# A Nanobody Meets a MoaF-like Domain

Our target is a MoaF-like domain-containing protein from Veillonellaceae. The site we are looking at combines several beta strands, rich in aromatic side chains, with the loops beside them.

Here is the target sequence: MFFDYVKNKKVSVHYESGFAFDIVYPEKDVLQWIPTSDKSLAPSGREHYEVEEVSDKIFYVNWVEETGVVVSQILNFNSNKVLAFMTWNDEKGRGGRASIFHKGTFEIR

And here is the starting nanobody: QLQLVESGGGLVQAGGSMRLSCAASRNITSYAVGWHRQAPGKQRELVAKIYGGYTDYADSVKGRFTISRDNTKNTVYLQMNSLKVEDTAVYYCAASKRYTPDQYWGQGTQVTVSS

Folding the sequences together gives this model.
């Protein structure tokens, strides 16, 4: 279901913070992201994701990166809005974690 | 606050090899790390970057330079082989998260390649 929306497509995400990423889905349950803004030193990543359609054309996409970053993302295909809660290890954070909540839009190409 | 200290620079003959180290003051497992360089009269340029097991390189160094990391030592390395006079620069280590604007920079280490 979700894979049918993104198969052979590029999802270009633009967060209000200025961070931007292209996401491709080379196979079911796999995504690959690459930064498209100059704000990140990260070259790319390939992730196994889990997804749930929480309402019509609204997808809740989740993954854990090998670095320990966790991403919890909402893609709303009705409005082209994206939400992403991201968390990582931080010794001084609540429960040893820090987080950021990014909001933005996406395009399918 | 994350502190980065570069080491391993110096004088080397063209065709030679050198390994740079970037030691971090704390665990950097969740950080992207890049090596940059600035040659005299030129703008600072990205040379190599690493996040987890993923790497990327500037075209001018592909096949000659290798970036690697040892998270148990909080250290990132740049192995430089087949050095050219054009590689002469101050080399800087930088670290950031892929999703926050914070960037941390070292003081740099001079690499001089003589003919």
């Amino acid at each position: 279901m979700f894979f049918d929306y993104v198969k052979n497509k590029k999802v270009s995400v633009h967060y209000e913070s200025g961070f931007a990423f292209d996401i491709v889905y080379p196979e079911k349950d796999v995504l690959q992201w690459i930064p498209t803004s100059d704000k990140s030193l990260a070259p790319s990543g390939r992730e196994h994701y889990e997804v749930e359609e929480v309402s019509d054309k609204i997808f809740y996409v989740n993954w854990v990166e090998e670095t320990g970053v966790v991403v919890s993302q909402i893609l709303n295909f009705n409005s082209n809005k994206v939400l992403a809660f991201m968390t990582w290890n931080d010794e001084k954070g609540r429960g040893g974690r820090a987080s950021i909540f990014h909001k933005g839009t996406f395009e399918i190409r | 606050q994350l502190q980065l200290v570069e080491s391993g620079g110096g004088l080397v003959q063209a065709g030679g090899s050198m390994r740079l180290s970037c030691a971090a003051s704390r665990n950097i497992t969740s950080y992207a790390v890049g090596w940059h360089r600035q040659a005299p009269g030129k703008q600072r340029e990205l040379v190599a970057k690493i996040y987890g097991g993923y790497t990327d390189y500037a075209d001018s160094v592909k096949g000659r330079f290798t970036i690697s990391r040892d998270n148990t030592k909080n250290t990132v390395y740049l192995q430089m082989n087949s050095l050219k006079v054009e590689d002469t620069a101050v080399y800087y280590c930088a670290a950031s998260k892929r999703y926050t604007p914070d960037q941390y920079w070292g003081q740099g280490t001079q690499v001089t390649v003589s003919s």

Every structure and binding outcome you will meet is a computed prediction, and none is a measurement. Numbering runs sequentially along each chain, without an antibody scheme. Each mutant is made from the best design so far, which I call the working design.

## Around the target's Leu41 and Thr67 loops

We begin in the binder's CDR1, with glycine in place of Ala32. In this mutant, predicted recognition of the target is better. The alanine rests against target Leu41 and Ala42, whereas the glycine only grazes Pro43, and the nanobody shifts. Binder Lys49 trades its packing on that loop for hydrogen bonds to target Ser44 and the Ala42 backbone, while binder Ser96 gains one to the Leu41 backbone. Removing a methyl group may let the surfaces settle together differently. We carry Gly32 forward.

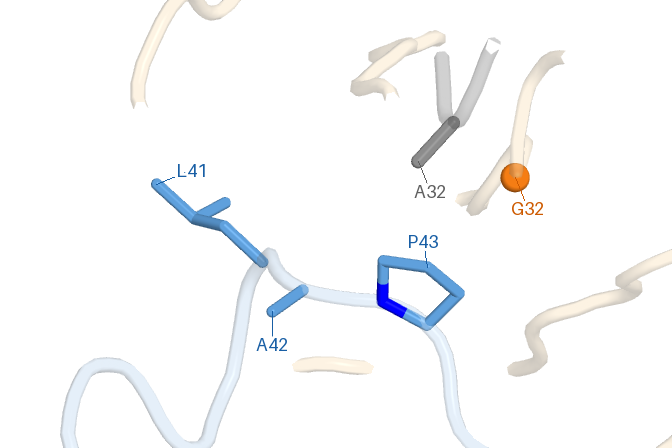
Glycine in place of Ala32 beside target Leu41, Ala42 and Pro43, with the old side chain gray, the new residue orange and the target's residues blue. Each close-up shows one of several predicted models, with close polar atoms joined by dashes; only those that persist from model to model count as bonds in the text.

In CDR2, we put phenylfalanine in place of Tyr54. The computed verdict is essentially unchanged binding. Both rings lie against target Ser44, Gly45 and Arg46, and phenylalanine also reaches target Gln32. That suggests the hydroxyl contributes little in this pose. The working design keeps its tyrosine.

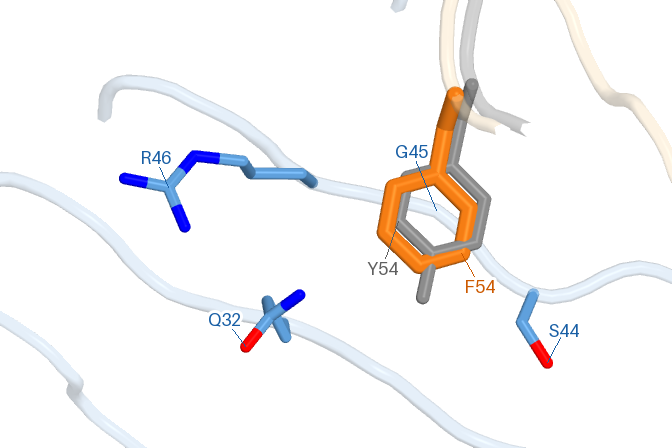
Phenylalanine in place of Tyr54, with target Gln32, Ser44, Gly45 and Arg46.

Now take threonine in place of Ser30, together with glutamate in place of Tyr51. Built from the working design, this mutant is predicted to be the far weaker binder. Ser30 only brushes target Thr67, but Tyr51 sits against target Trp33, Pro43 and Thr67 and hydrogen-bonds to Glu65 and Thr67. The mutant has no reliable pose. Losing the ring and bringing a negative charge near Glu65 is a plausible cause, though we cannot separate the two substitutions.

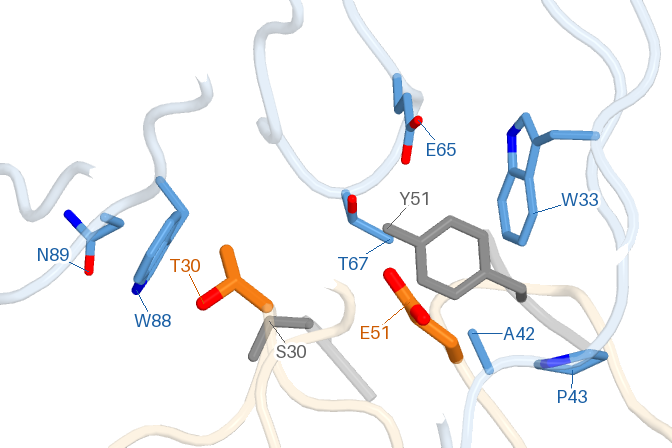
Glutamate in place of Tyr51 and threonine in place of Ser30, with target residues including Trp33, Glu65 and Thr67.

In CDR3, with proline in place of Ser96, modelled recognition is far poorer. The serine hydrogen-bonds to the backbone of target Leu41, and the mutant cannot be placed with confidence. Proline has neither a hydroxyl nor a backbone NH, and it restricts the chain, so it may both remove that bond and distort the loop.

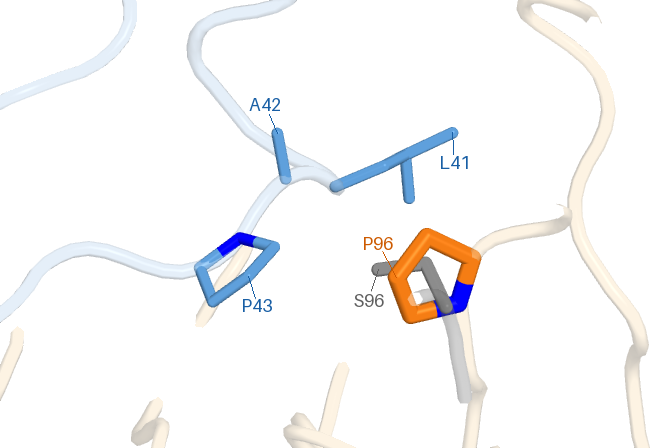
Proline in place of Ser96, laid onto the earlier design's pose beside target Leu41, Ala42 and Pro43.

What about glutamine in place of Tyr51, on its own? The predicted verdict is greatly reduced binding, and no trustworthy pose emerges. Glutamine can make hydrogen bonds, but it has no ring to set against target Trp33 and may not reach Glu65 and Thr67 as tyrosine does. Polarity alone seems insufficient here.

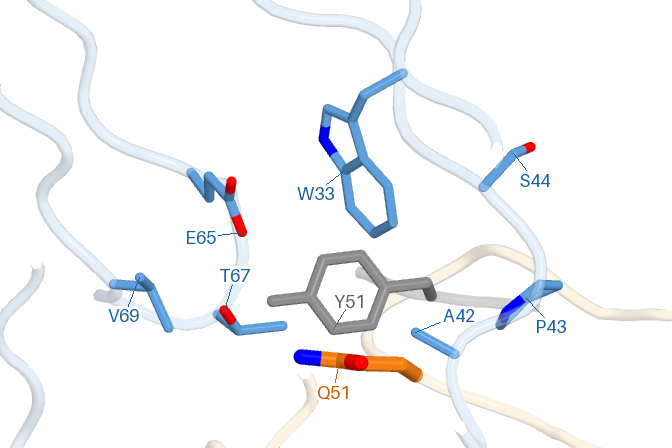
Glutamine in place of Tyr51, with target residues including Trp33, Pro43, Glu65 and Thr67.

The next mutant combines proline in place of Ser96 with tyrosine in place of Gln103. Against the working design, it is expected to be much the weaker binder. Before the change, Gln103 hydrogen-bonds to target Asp38 and leans on Leu41, whose backbone Ser96 holds. Afterwards, the pose is too uncertain to read. Proline alone does similar damage, so we learn only that tyrosine does not rescue it.

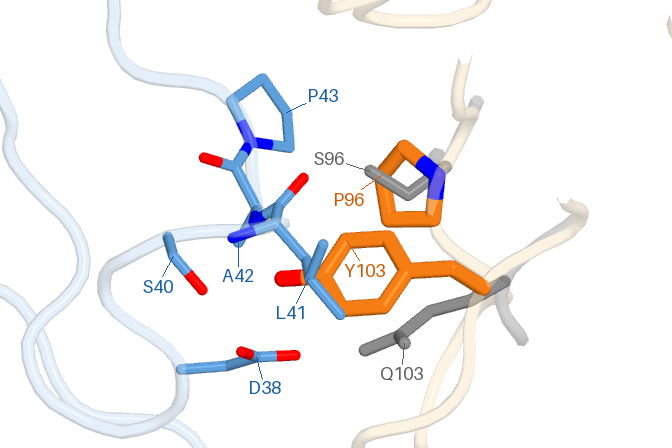
Proline in place of Ser96 and tyrosine in place of Gln103, laid onto the earlier design's pose near target Asp38, Ser40 and Leu41.

## From Thr67 to the target's strands

Now we put arginine in place of Thr29 and isoleucine in place of Lys97. In this mutant, computed recognition is better. Arg29 rests on target Thr67, which threonine only skims in the working design. Ile97 lies against target Trp88, where lysine has just a glancing contact with Pro43.

The pose also moves. Binder Ser30 gains a hydrogen bond to the target's Thr67 backbone, and binder Lys49 exchanges its bonds to Ala42 and Ser44 for one to the Ser40 backbone, plus packing on Leu41. A hydrophobic side chain against tryptophan makes chemical sense, but the credit belongs to the pair. Both join Gly32 in the working design.

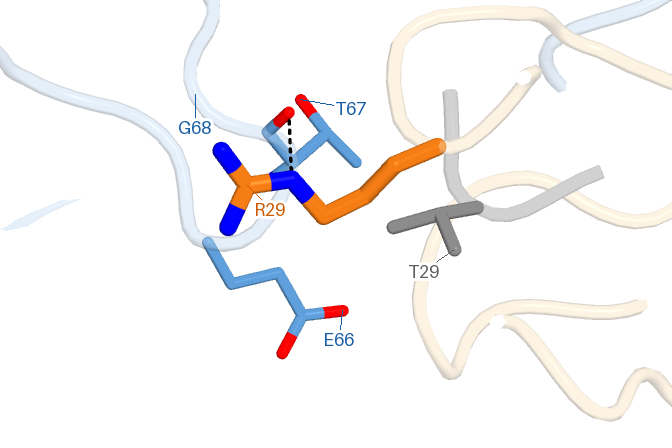
Arginine in place of Thr29, with target Glu66, Thr67 and Gly68.

Consider tryptophan in place of Tyr51. The modelled verdict is sharply reduced binding. Tyrosine now fits against target Trp33, Ala42 and Thr67, still bonding to Glu65 and Thr67, while the mutant gives no dependable pose. Tryptophan is bulkier and lacks the hydroxyl, so I infer that an aromatic ring here also needs a suitable size or polar tip.

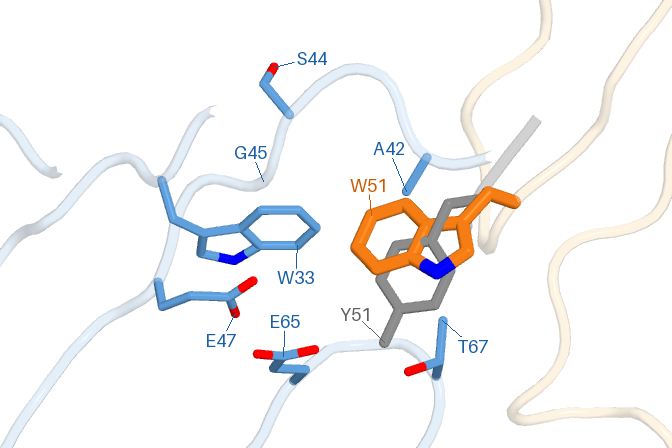
Tryptophan in place of Tyr51, with target residues including Trp33, Ala42, Glu65 and Thr67.

We next build glycine in place of Arg98 into the working design. It is predicted to be the weaker binder. Arginine lies along target Phe21 and Trp33 and forms a salt bridge with Glu65; glycine makes only faint contact with Phe19, Phe21 and Ser40. Aromatic rings beside a carboxylate probably suit a long, positively charged side chain, and glycine gives up both the packing and the charge.

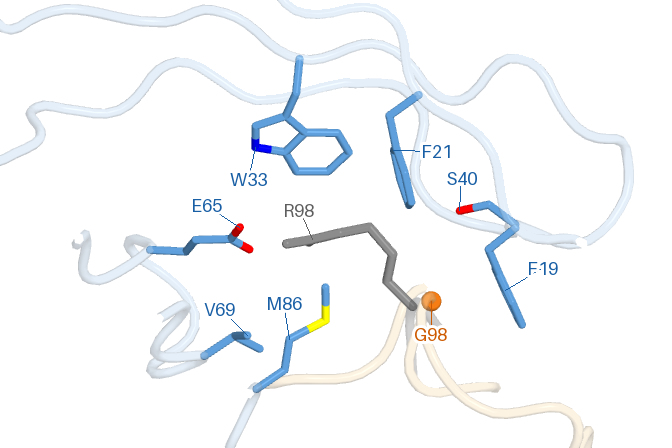
Glycine in place of Arg98, with target residues including Phe21, Trp33 and Glu65.

With lysine in place of Gly52, predicted recognition is far poorer. Glycine scarcely meets target Glu66 and Thr67, while lysine presses on both and adds a salt bridge to Glu47. However, the neighbouring binder residue, Gly53, loses its backbone hydrogen bond to Glu66. A side chain here may disturb the CDR2 turn at a cost the new contacts cannot repay.

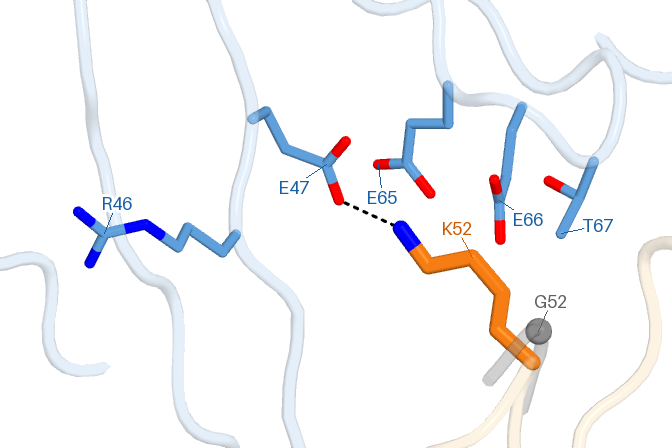
Lysine in place of Gly52, with target residues including Glu47, Glu66 and Thr67.

## Between the target's Leu41 and His102

We turn to isoleucine in place of Gly34. The computed verdict is reduced binding. Isoleucine packs against target Leu41, which glycine hardly reaches, and some other packing appears too. But binder Lys49 loses its hold on Leu41 and the Ser40 backbone, and binder Asp56 leaves target Pro43. The added bulk seems to displace a more useful arrangement.

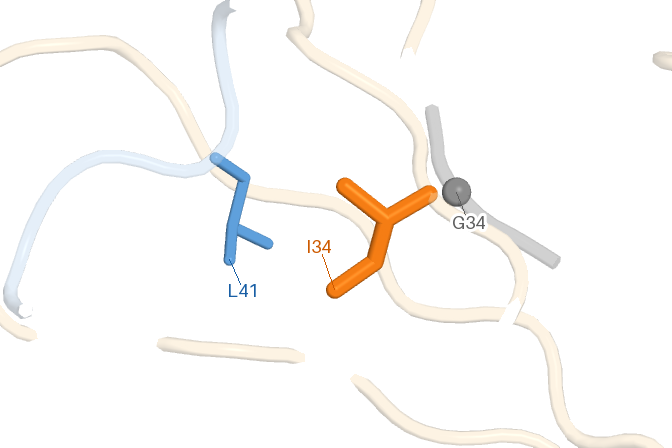
Isoleucine in place of Gly34, with target Leu41.

Here is another pair: leucine in place of Tyr51 and methionine in place of Ser96. Compared with the working design, this is modelled as the far weaker binder. Leucine keeps the packing on target Trp33, Ala42 and Thr67 but cannot make the hydrogen bonds to Glu65 and Thr67. Methionine spreads across target Phe19, Lys39, Ser40 and Leu41, where serine by now only brushes Leu41. The missing hydroxyl fits our other results at position 51, although methionine may share the blame.

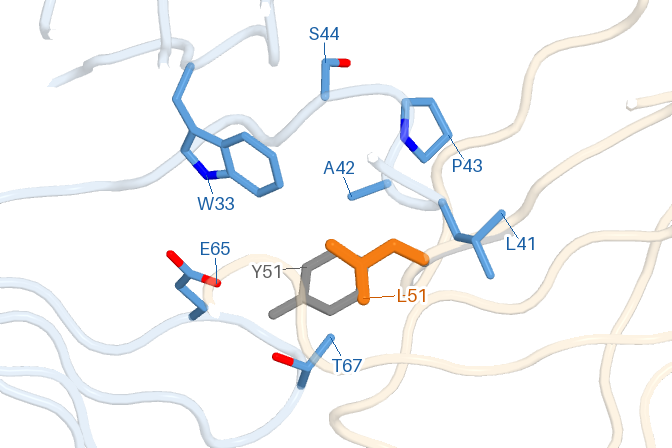
Leucine in place of Tyr51, with target residues including Trp33, Ala42, Glu65 and Thr67.

With tyrosine in place of Gly53 and serine in place of Arg98, expected recognition is poorer. Position 53 swaps its backbone hydrogen bond to target Glu66 for packing. Serine loses arginine's salt bridge to Glu65 and its packing on Phe21 and Trp33. Binder Arg29 gains a salt bridge to Glu66, apparently without making up the difference. The result agrees with glycine at 98, but either substitution could contribute.

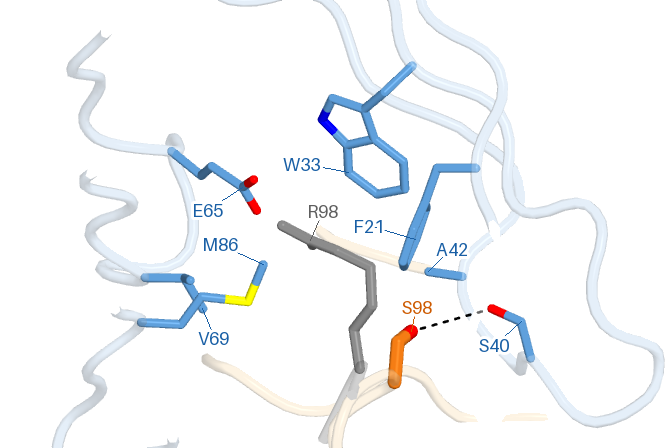
Serine in place of Arg98, with target residues including Phe21, Trp33 and Glu65.

One step along CDR3, we put glutamate in place of Tyr99. The predicted verdict is improved binding. Both residues touch target Phe21 and His102 and make a backbone hydrogen bond to His102, but glutamate contacts Phe19 instead of Met86. Binder Arg98 moves from Phe21 to Met86, and binder Thr100 picks up target Ile100. Perhaps the slimmer side chain lets its neighbours fit better; the contacts do not explain why a negative charge would help. Glu99 enters the working design.

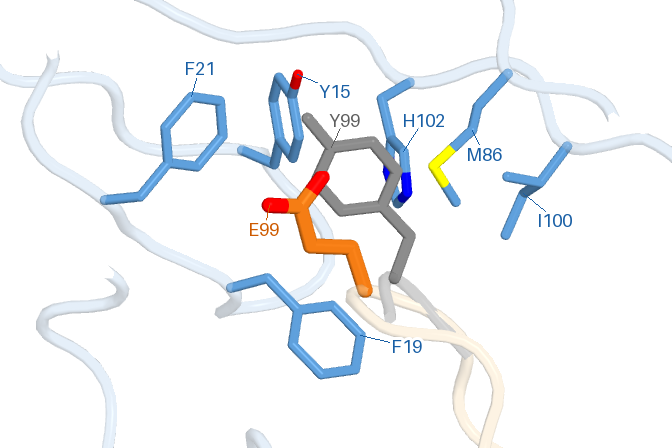
Glutamate in place of Tyr99, with target residues including Phe19, Phe21, Met86 and His102.

## The target's flanking loops and Trp88

From that design we build a mutant with leucine in place of Gly52 and asparagine in place of Thr55. It is computed to be much the weaker binder. Leucine turns a light touch on target Glu66 and Thr67 into packing, while position 55 loses its marginal contact with Pro43. Binder Gly53 again loses its bond to Glu66, and binder Tyr51 loses its bond to Thr67. The resemblance to lysine at 52 points to crowding there, though the asparagine is not tested alone.

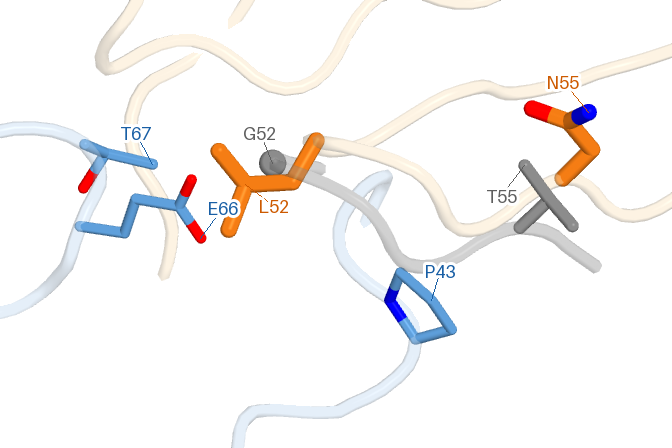
Leucine in place of Gly52 and asparagine in place of Thr55, with target Pro43, Glu66 and Thr67.

Back in CDR1, with glutamine in place of Gly32, modelled recognition is poorer. Glycine just grazes target Leu41, whereas glutamine packs against Leu41 and Ala42 and hydrogen-bonds to their backbones. Meanwhile, binder Lys49 loses its bond to Ser40, and binder Arg98 comes away from Ala42. Glycine does better than both alanine and glutamine, which suggests that room for the target's loop matters more here than direct contact.

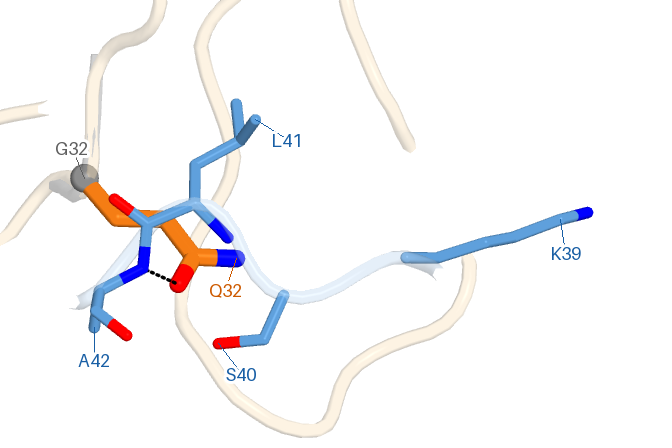
Glutamine in place of Gly32, with target Lys39, Ser40, Leu41 and Ala42.

Now take tyrosine in place of Gln103, by itself. The computed verdict is about the same binding. Tyrosine keeps glutamine's contact with target Leu41, and adds packing on Lys39 and a hydrogen bond to its backbone. Those additions bring no evident benefit, so Gln103 stays. Although the background has changed, this also supports proline as the problem in the earlier pairing.

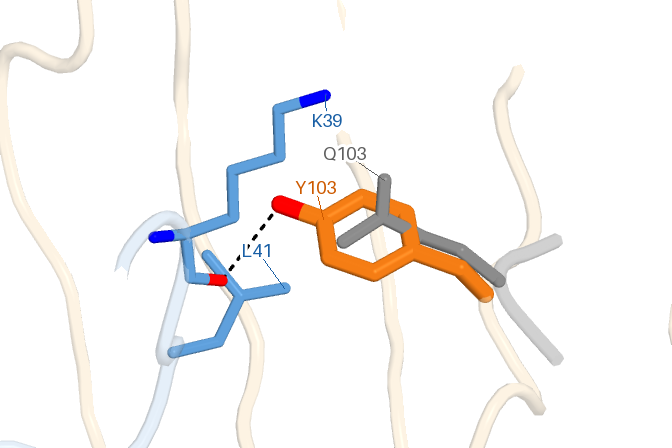
Tyrosine in place of Gln103, with target Lys39 and Leu41.

We put asparagine in place of Ile97. Relative to the working design, this mutant is predicted to be the far weaker binder. Both side chains touch target Trp88, but a polar amide is probably a poorer partner for that ring than a branched hydrocarbon. Binder Ser30 and Lys49 also lose their bonds to the backbones of target Thr67 and Ser40, respectively, so isoleucine may help seat the whole nanobody. We keep it.

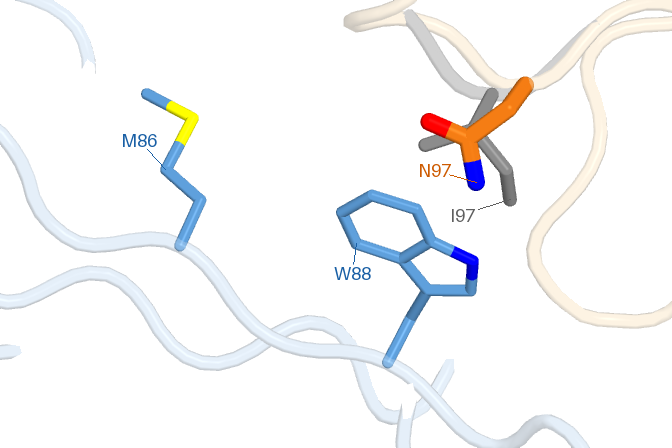
Asparagine in place of Ile97, with target Met86 and Trp88.

## The whole interface

The best design overall has arginine in place of Thr29, glycine in place of Ala32, isoleucine in place of Lys97 and glutamate in place of Tyr99. Its predicted binding is far better than that of the start, and its interface is modelled with confidence.

Here is its sequence: QLQLVESGGGLVQAGGSMRLSCAASRNIRSYGVGWHRQAPGKQRELVAKIYGGYTDYADSVKGRFTISRDNTKNTVYLQMNSLKVEDTAVYYCAASIRETPDQYWGQGTQVTVSS

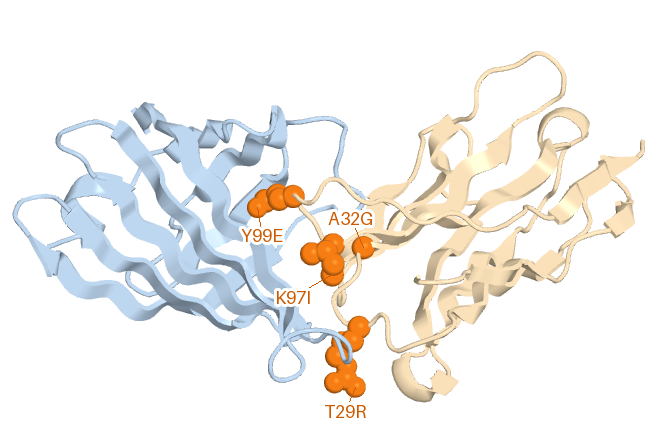
The whole final complex, with the target pale blue, the binder pale orange and the side chains that differ from the start as orange spheres.

So what does this target want from a binder? The predictions favor tyrosine at binder position 51, with its ring against target Trp33 and hydrogen bonds to Glu65 and Thr67. They favor arginine at 98, pairing with that same Glu65, and a hydrophobic side chain such as isoleucine at 97, against target Trp88. At 99, glutamate is preferred to tyrosine, with the backbone bond to target His102 preserved. Arginine at 29 fits beside target Thr67, though its own contribution is unresolved. There is some latitude at 54, which accepts phenylalanine, and at 103, which accepts tyrosine.

The predictions also favor leaving space, with glycine at binder positions 32 and 34 beside the target's Leu41 loop, and at 52 beside its Glu66 and Thr67. They argue against proline at 96, against replacing Tyr51, and against added bulk that gains contacts of its own while costing its neighbours their hydrogen bonds.